Designing a nanobody against a STAS domain-containing protein

The target is a STAS domain-containing protein from Gammaproteobacteria: MSISVTEHKSQGIVEIAVLGSFDFSLFNDFRSAYEAYVGGEYENFIINIESVEYLDSAALGMLLSMKSALGDNAEIKIEGANGFIRNILMISRFDKRFTIA

The starting nanobody, numbered sequentially along its chain: QVQLVESGGGMVQPGGSLRLSCAASGFTSNLGMNSWVRRAPGKGPEWVSDIIAVVGYIWYADSVKGRFTISRDNAKNTLYLQMNSLKPEDTALYYCARLDFTGHGVTLHWGQGTQVTVSS

Predicted starting complex, target first:
């Protein structure tokens, strides 16, 4: 159970929490998590990575694919990045495409 | 000794095509994000295209969508940018860049650049 999805319906938010290493092993599970909302009514998403200690380029690609699939109207906030992961997100220019909290 | 070496630049008329290459050496992993970045005269760097091959992700800036194609040949460890329908505003020094992951961090590597000039 490395991916969990919580719908906050009263706020119009979908939260996707990642547990453990965020790497290619999660590719199918992460895609399935957001794919259910492509073309749907939700426009606000939270990616909670407070329990993630490591990510790599596969994880970066999965996040970018999510943004692409949900479209320009989707607001995606990444929450809980530790200092190491926050540095990766900033040097890879994720602050241009995501809200980094 | 990591190294990125660009080639394929030159002068071309508006509407022409060029194919840029970036040969990579000294990297221990195929994991990473590869990019083409350009710097036009008097301007800061502009990311043109990204590829994350392991997950099949490709991105293009709006200014080049439909005209430029990024690709990567893993066997040759080479990144390409096919540039079609070139415009004077595409004139720039083009760099390849690679975001490389290590056990303790991430490093962005740059080549020396190859000049593309689009002019009548």

All structures and outcomes here are computed predictions, and none has been checked by experiment.

The binder's Ile52 rests on target Ser57 and Leu60, and its Phe101 touches both of those plus Asp56 and Ile88. Is predicted binding better with tyrosine in place of Ile52 and alanine in place of Phe101? No, it is worse, and the start remains the working design. No reliable complex emerges. Tyrosine may crowd the site or alanine may leave a gap, but this trial cannot separate the two.

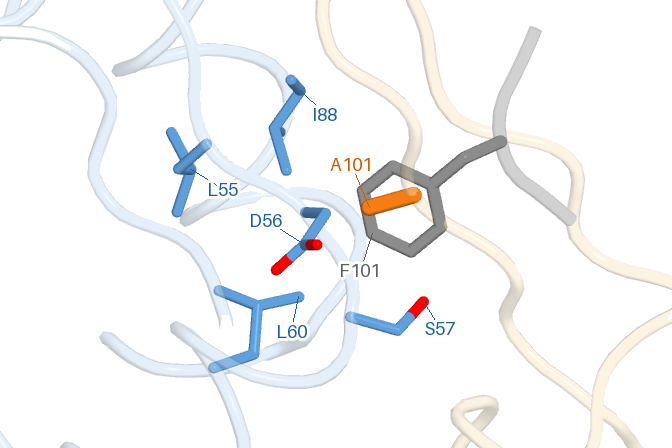
Alanine in place of Phe101, with the old side chain gray, the new one orange and target residues, including Asp56, Leu60 and Ile88, blue. Dashes in these pictures mark polar contacts in a single prediction; the text counts only contacts that most of the models share.

Binder Val54 lies against target Phe24 and Ala58. Does arginine in place of Val54 help or hurt modelled binding? It hurts, and the binder's placement becomes uncertain. A long, charged side chain probably suits this nonpolar patch poorly.

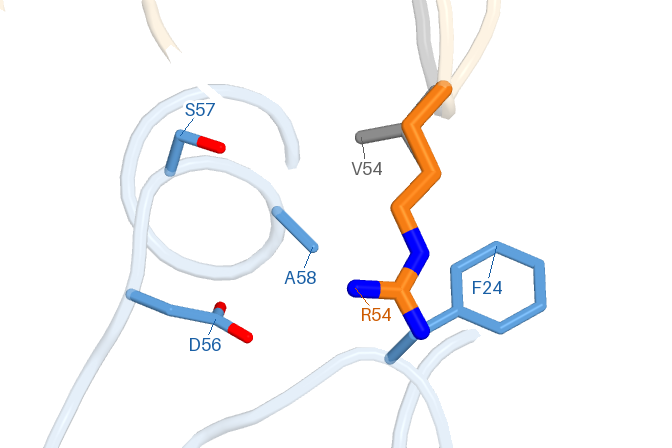
Arginine in place of Val54, with target Phe24 and Ala58.

Binder Trp59 leans on target Arg97. With proline in place of Trp59, is the variant expected to bind more tightly than the working design? No, far less tightly, with no dependable pose. Proline removes the broad ring and may also distort the binder's strand.

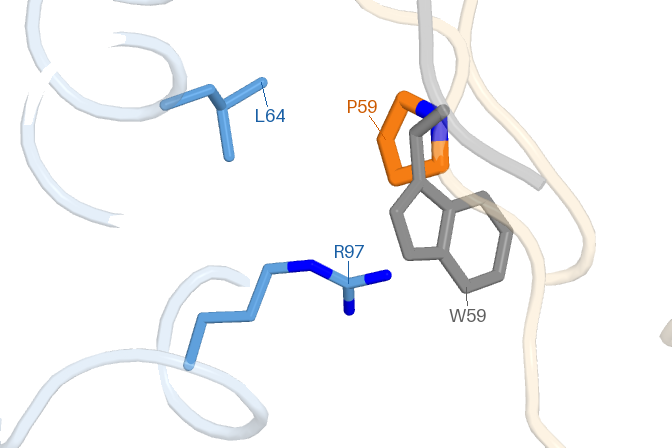
Proline in place of Trp59, with target Leu64 and Arg97.

Binder Tyr57 touches target Leu64, while binder Leu99 meets target Ile91 and Ser92. Is glutamine in place of Tyr57, with tryptophan in place of Leu99, a predicted gain, loss or wash? A large loss, leaving the contacts unresolved. The missing ring at 57, the extra bulk at 99 or both could be responsible.

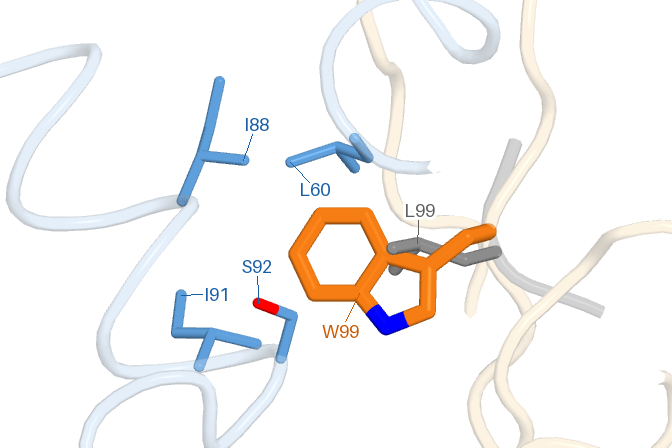
Tryptophan in place of Leu99, with target Ile88, Ile91 and Ser92.

Take leucine in place of Ile52 and histidine in place of Tyr57, where the binder covers target Ser57, Leu60 and Leu64. True or false: these swaps raise computed affinity? False; it falls steeply, and no convincing complex forms. Altered branching or a more polar ring may spoil the fit, though neither is tested alone.

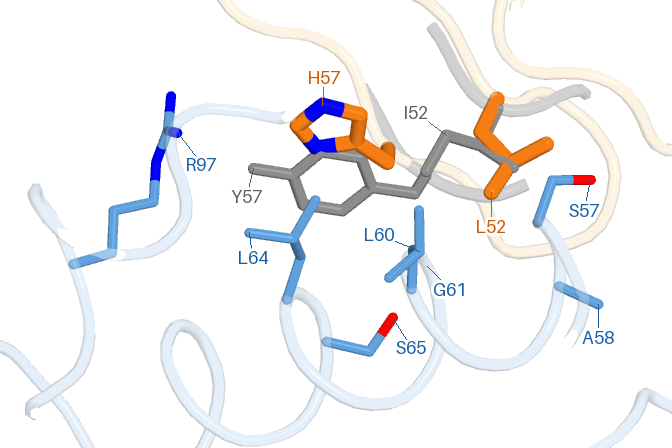
Leucine in place of Ile52 and histidine in place of Tyr57, with target Ser57, Leu60 and Leu64.

Is the modelled complex favored or disfavored by phenylalanine in place of Tyr57, the binder's contact with target Leu64? Neither; it fares about the same, and the working design keeps tyrosine. Phenylalanine still lies on Leu64, suggesting that the hydroxyl adds little.

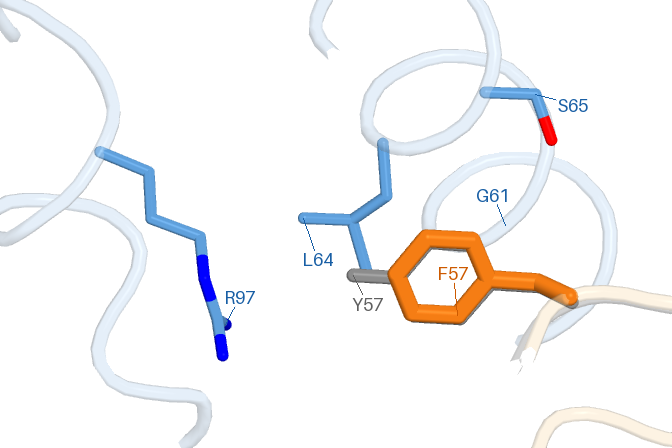
Phenylalanine in place of Tyr57, with target Gly61, Leu64 and Ser65.

Is predicted binding better with isoleucine in place of Tyr57, that same binder ring on target Leu64? No, it is worse, and the pose is uncertain. Since phenylalanine is tolerated, the position seems to need an aromatic ring beyond mere hydrophobicity.

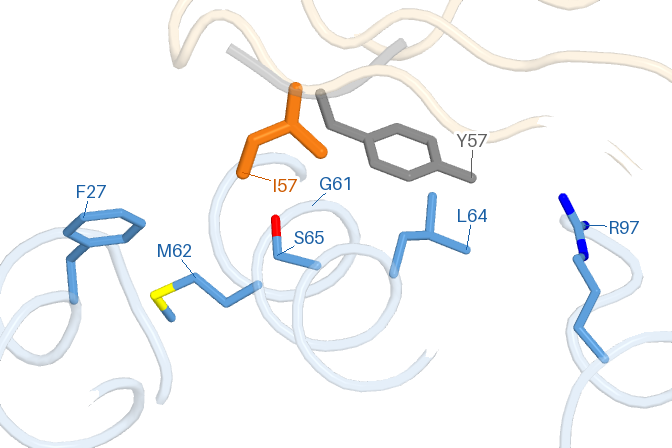
Isoleucine in place of Tyr57, with target Gly61, Leu64 and Ser65.

Binder Leu31 only grazes target Ser57, and binder Gly103 has no lasting contact. Do aspartate in place of Leu31 and arginine in place of Gly103 help or hurt modelled binding? Together they help, and both join the working design. Aspartate still just grazes Ser57 and arginine finds no steady partner, so the contacts do not explain the gain, and neither swap can take the credit alone.

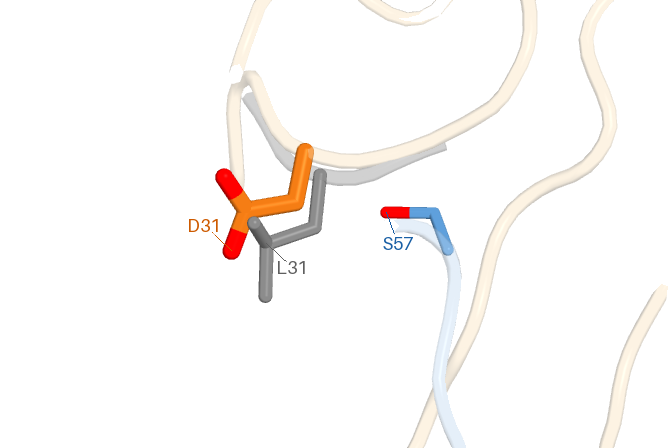
Aspartate in place of Leu31, with target Ser57.

Binder Ile52 sits on target Ser57 and Leu60. Is a variant with proline in place of Ile52 expected to bind more tightly? No, far less tightly, and it cannot be placed reliably. Proline has no backbone NH and restricts the chain, so it may misshape the binder's CDR2 loop.

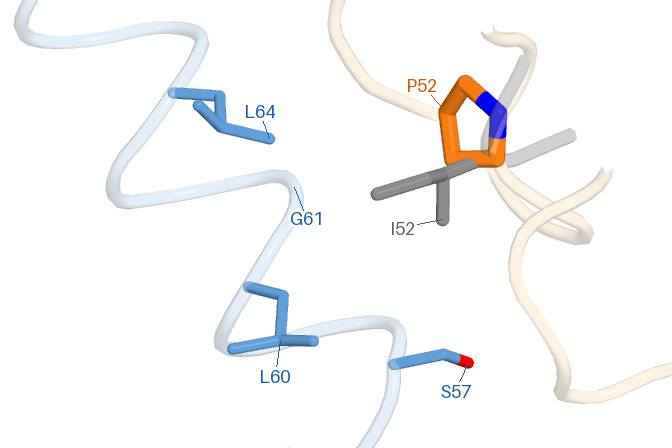
Proline in place of Ile52, laid onto the earlier design's pose, with target Ser57 and Leu60.

Binder Gly105 brushes target Phe84. Is threonine in place of Gly105 a predicted gain, loss or wash? A gain, and the swap is carried forward. Threonine also only brushes Phe84, but binder Leu108 now reaches target Ile91. Replacing a flexible glycine may steady the CDR3 loop in a useful shape.

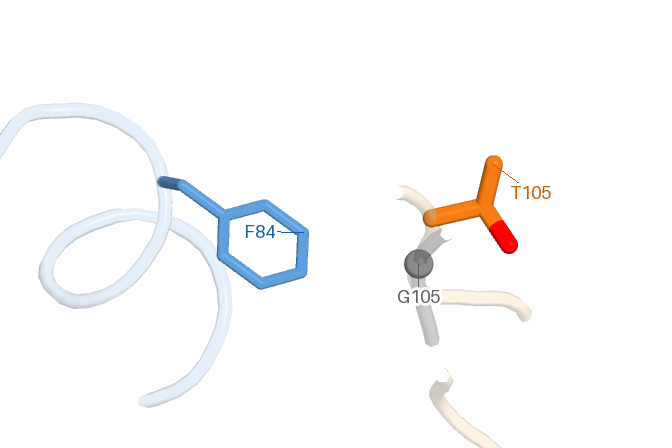
Threonine in place of Gly105, with target Phe84.

Binder Val55 nestles among target Phe24, Phe27, Ala58 and Gly61. True or false: threonine in place of Val55 boosts computed affinity? False; it drops sharply. Threonine keeps the other contacts but loses Phe27. The two side chains are similar in shape, so the likely cost is burying a hydroxyl in a nonpolar pocket.

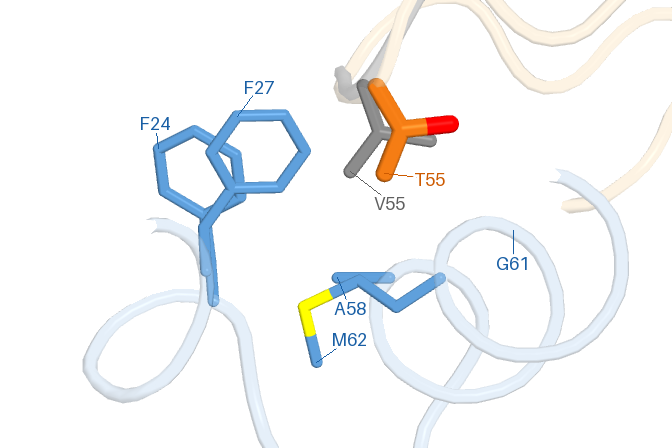
Threonine in place of Val55, with target Phe24, Phe27, Ala58 and Gly61.

Binder Phe101 touches target Asp56, Ser57, Leu60 and Ile88. Does isoleucine in place of Phe101 favor or disfavor the modelled complex? It favors it, and the working design takes the swap. Isoleucine meets target Tyr54, Asp56 and Ile88, while binder Arg103 gains a hydrogen bond to target Ser21. The smaller, branched side chain may let the loop settle toward that part of the target.

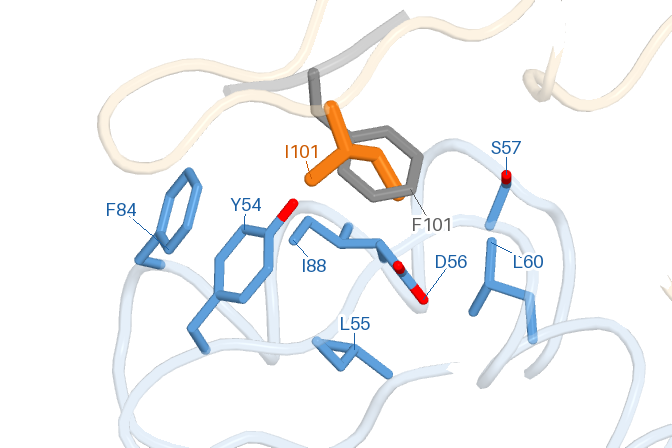
Isoleucine in place of Phe101, with target Tyr54, Asp56, Leu60 and Ile88.

Binder Ser35 scarcely reaches target Arg93, while binder Arg103 bonds to target Ser21 and lies on target Tyr54. Is predicted binding better with aspartate in place of Ser35 and leucine in place of Arg103? No, it is worse. Leucine keeps Tyr54 but loses the hydrogen bond, aspartate has no steady partner, and the salt bridge from binder Asp50 to target Arg93 disappears. Either lost polar link could matter.

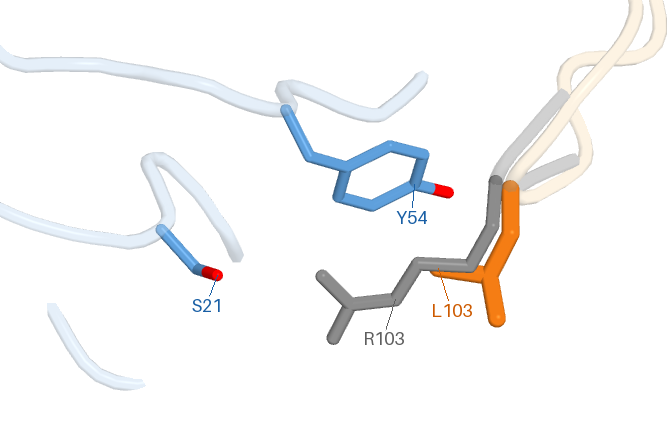
Leucine in place of Arg103, with target Ser21 and Tyr54.

Binder Val54 rests on target Phe24 and Ala58, and binder Ile101 on target Tyr54, Asp56 and Ile88. Do threonine in place of Val54 and proline in place of Ile101 help or hurt modelled binding? They hurt badly. Threonine only skims valine's partners, and proline loses target Tyr54. Looser packing in either loop, or both, may be the cause.

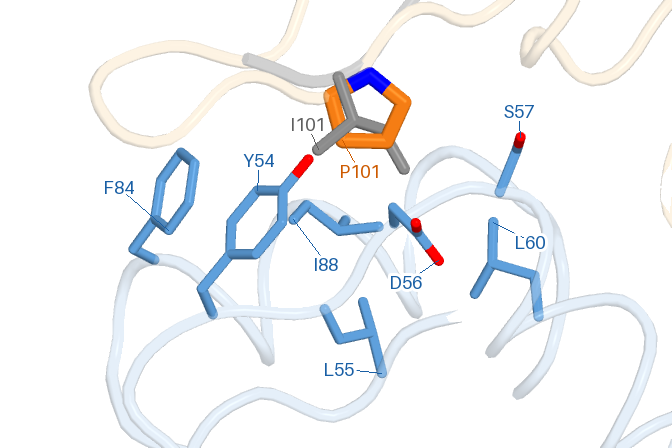
Proline in place of Ile101, with target Tyr54, Asp56 and Ile88.

Binder Thr102 lightly touches target Tyr54 and Phe84. Is tighter binding expected with proline in place of Thr102? No, the prediction is weaker. Proline makes no steady contact, and the binder's Ile101 and Arg103 stop packing against target Tyr54, with Arg103 also losing target Ser21. Binder Ile101 gains a backbone hydrogen bond to Tyr54 and binder Ile52 reaches target Gly61, but these apparently cannot make up for a reshaped loop.

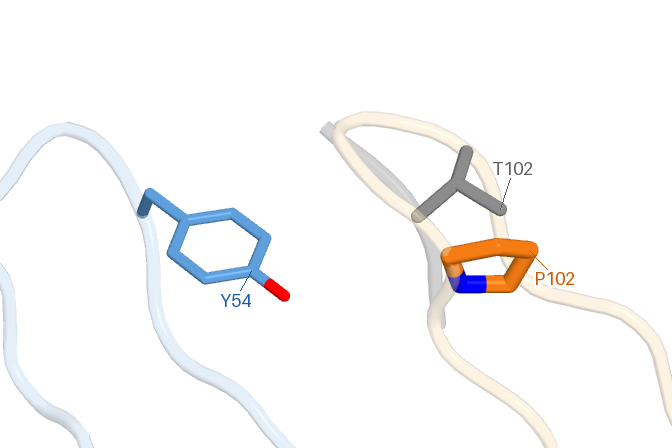
Proline in place of Thr102, with target Tyr54.

Binder Gly32 makes glancing contact with target Ser57. Is leucine in place of Gly32 a predicted gain, loss or wash? A loss. Leucine's contact is just as faint, and although binder Met33 gains a backbone hydrogen bond to Ser57, binder Arg103 loses its bond to target Ser21. The added bulk may nudge the neighboring loop.

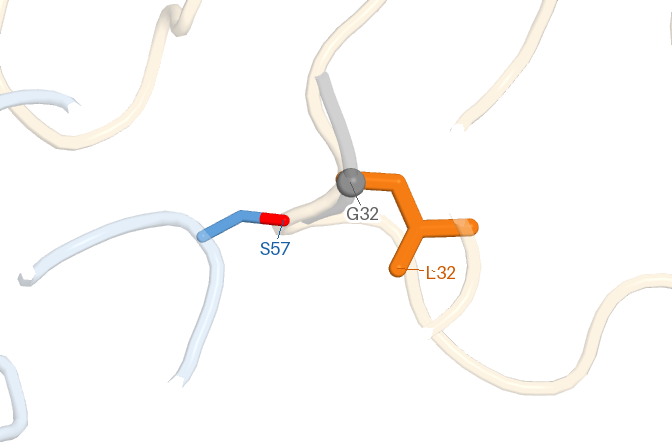
Leucine in place of Gly32, with target Ser57.

Binder Ser35 sits just within reach of target Arg93. True or false: tyrosine in place of Ser35 raises computed affinity? False; it goes down. Tyrosine grazes target Ser92 and binder Val106 picks up target Asn87, but binder Asp50 loses its salt bridge to Arg93. Both variants at position 35 lack that bridge, suggesting that a small, neutral residue there helps preserve it.

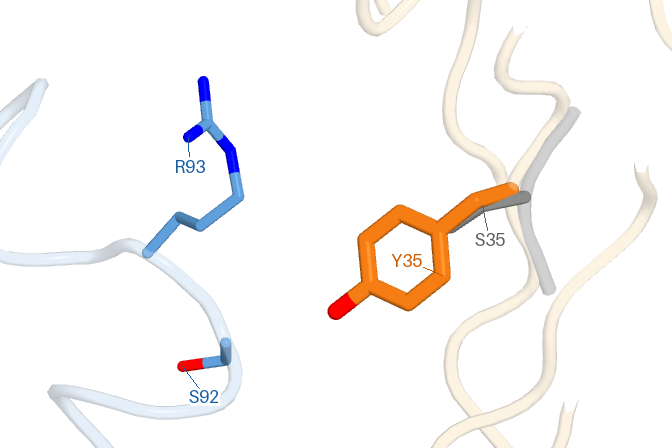
Tyrosine in place of Ser35, with target Ser92 and Arg93.

Binder Val54 contacts target Phe24 and Ala58, and binder Thr105 brushes target Phe84. Is the modelled complex favored or disfavored by tyrosine in place of Val54 and isoleucine in place of Thr105? Strongly disfavored. Both positions keep their contacts, while binder Arg103 loses its bond to target Ser21. That hardly explains so large a drop, and neither swap can be singled out.

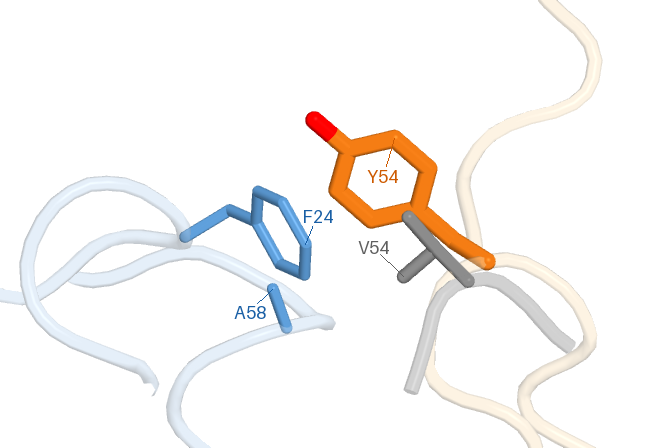
Tyrosine in place of Val54, with target Phe24 and Ala58.

The best design overall carries Asp31, Ile101, Arg103 and Thr105. It has a confidently modelled interface and is predicted to bind far better than the start: QVQLVESGGGMVQPGGSLRLSCAASGFTSNDGMNSWVRRAPGKGPEWVSDIIAVVGYIWYADSVKGRFTISRDNAKNTLYLQMNSLKPEDTALYYCARLDITRHTVTLHWGQGTQVTVSS

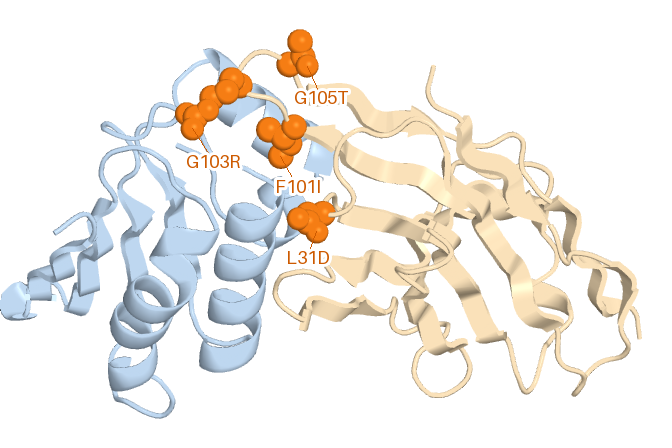
The whole final complex, with the target pale blue, the binder pale orange and the side chains that differ from the start as orange spheres.

The predictions favor close nonpolar packing of CDR2 against the target's helices. Binder Val54 and Val55 cover the patch around target Phe24, Phe27 and Ala58, binder Ile52 lies on target Ser57 and Leu60, and tyrosine or phenylalanine at binder position 57 meets target Leu64. The target's Arg93 and Arg97 are matched by the binder's acidic Asp50 and the rings of its Trp47 and Trp59, with a small serine kept at 35.

In CDR3, they favor isoleucine at 101 against target Tyr54, Asp56 and Ile88, arginine at 103 reaching target Ser21, and threonine over glycine at 105. Binder Val106 and Leu108 cover target Ile91, and in CDR1, Asp31 makes a backbone hydrogen bond with target Ser57.

They argue against proline at binder positions 52, 59 and 102, arginine at 54, a hydroxyl at 55, loss of the ring at 57, and bulk at 32 or 35. They also favor leaving the links to target Arg93 and Ser21 intact, since every variant that loses either is predicted to bind less well.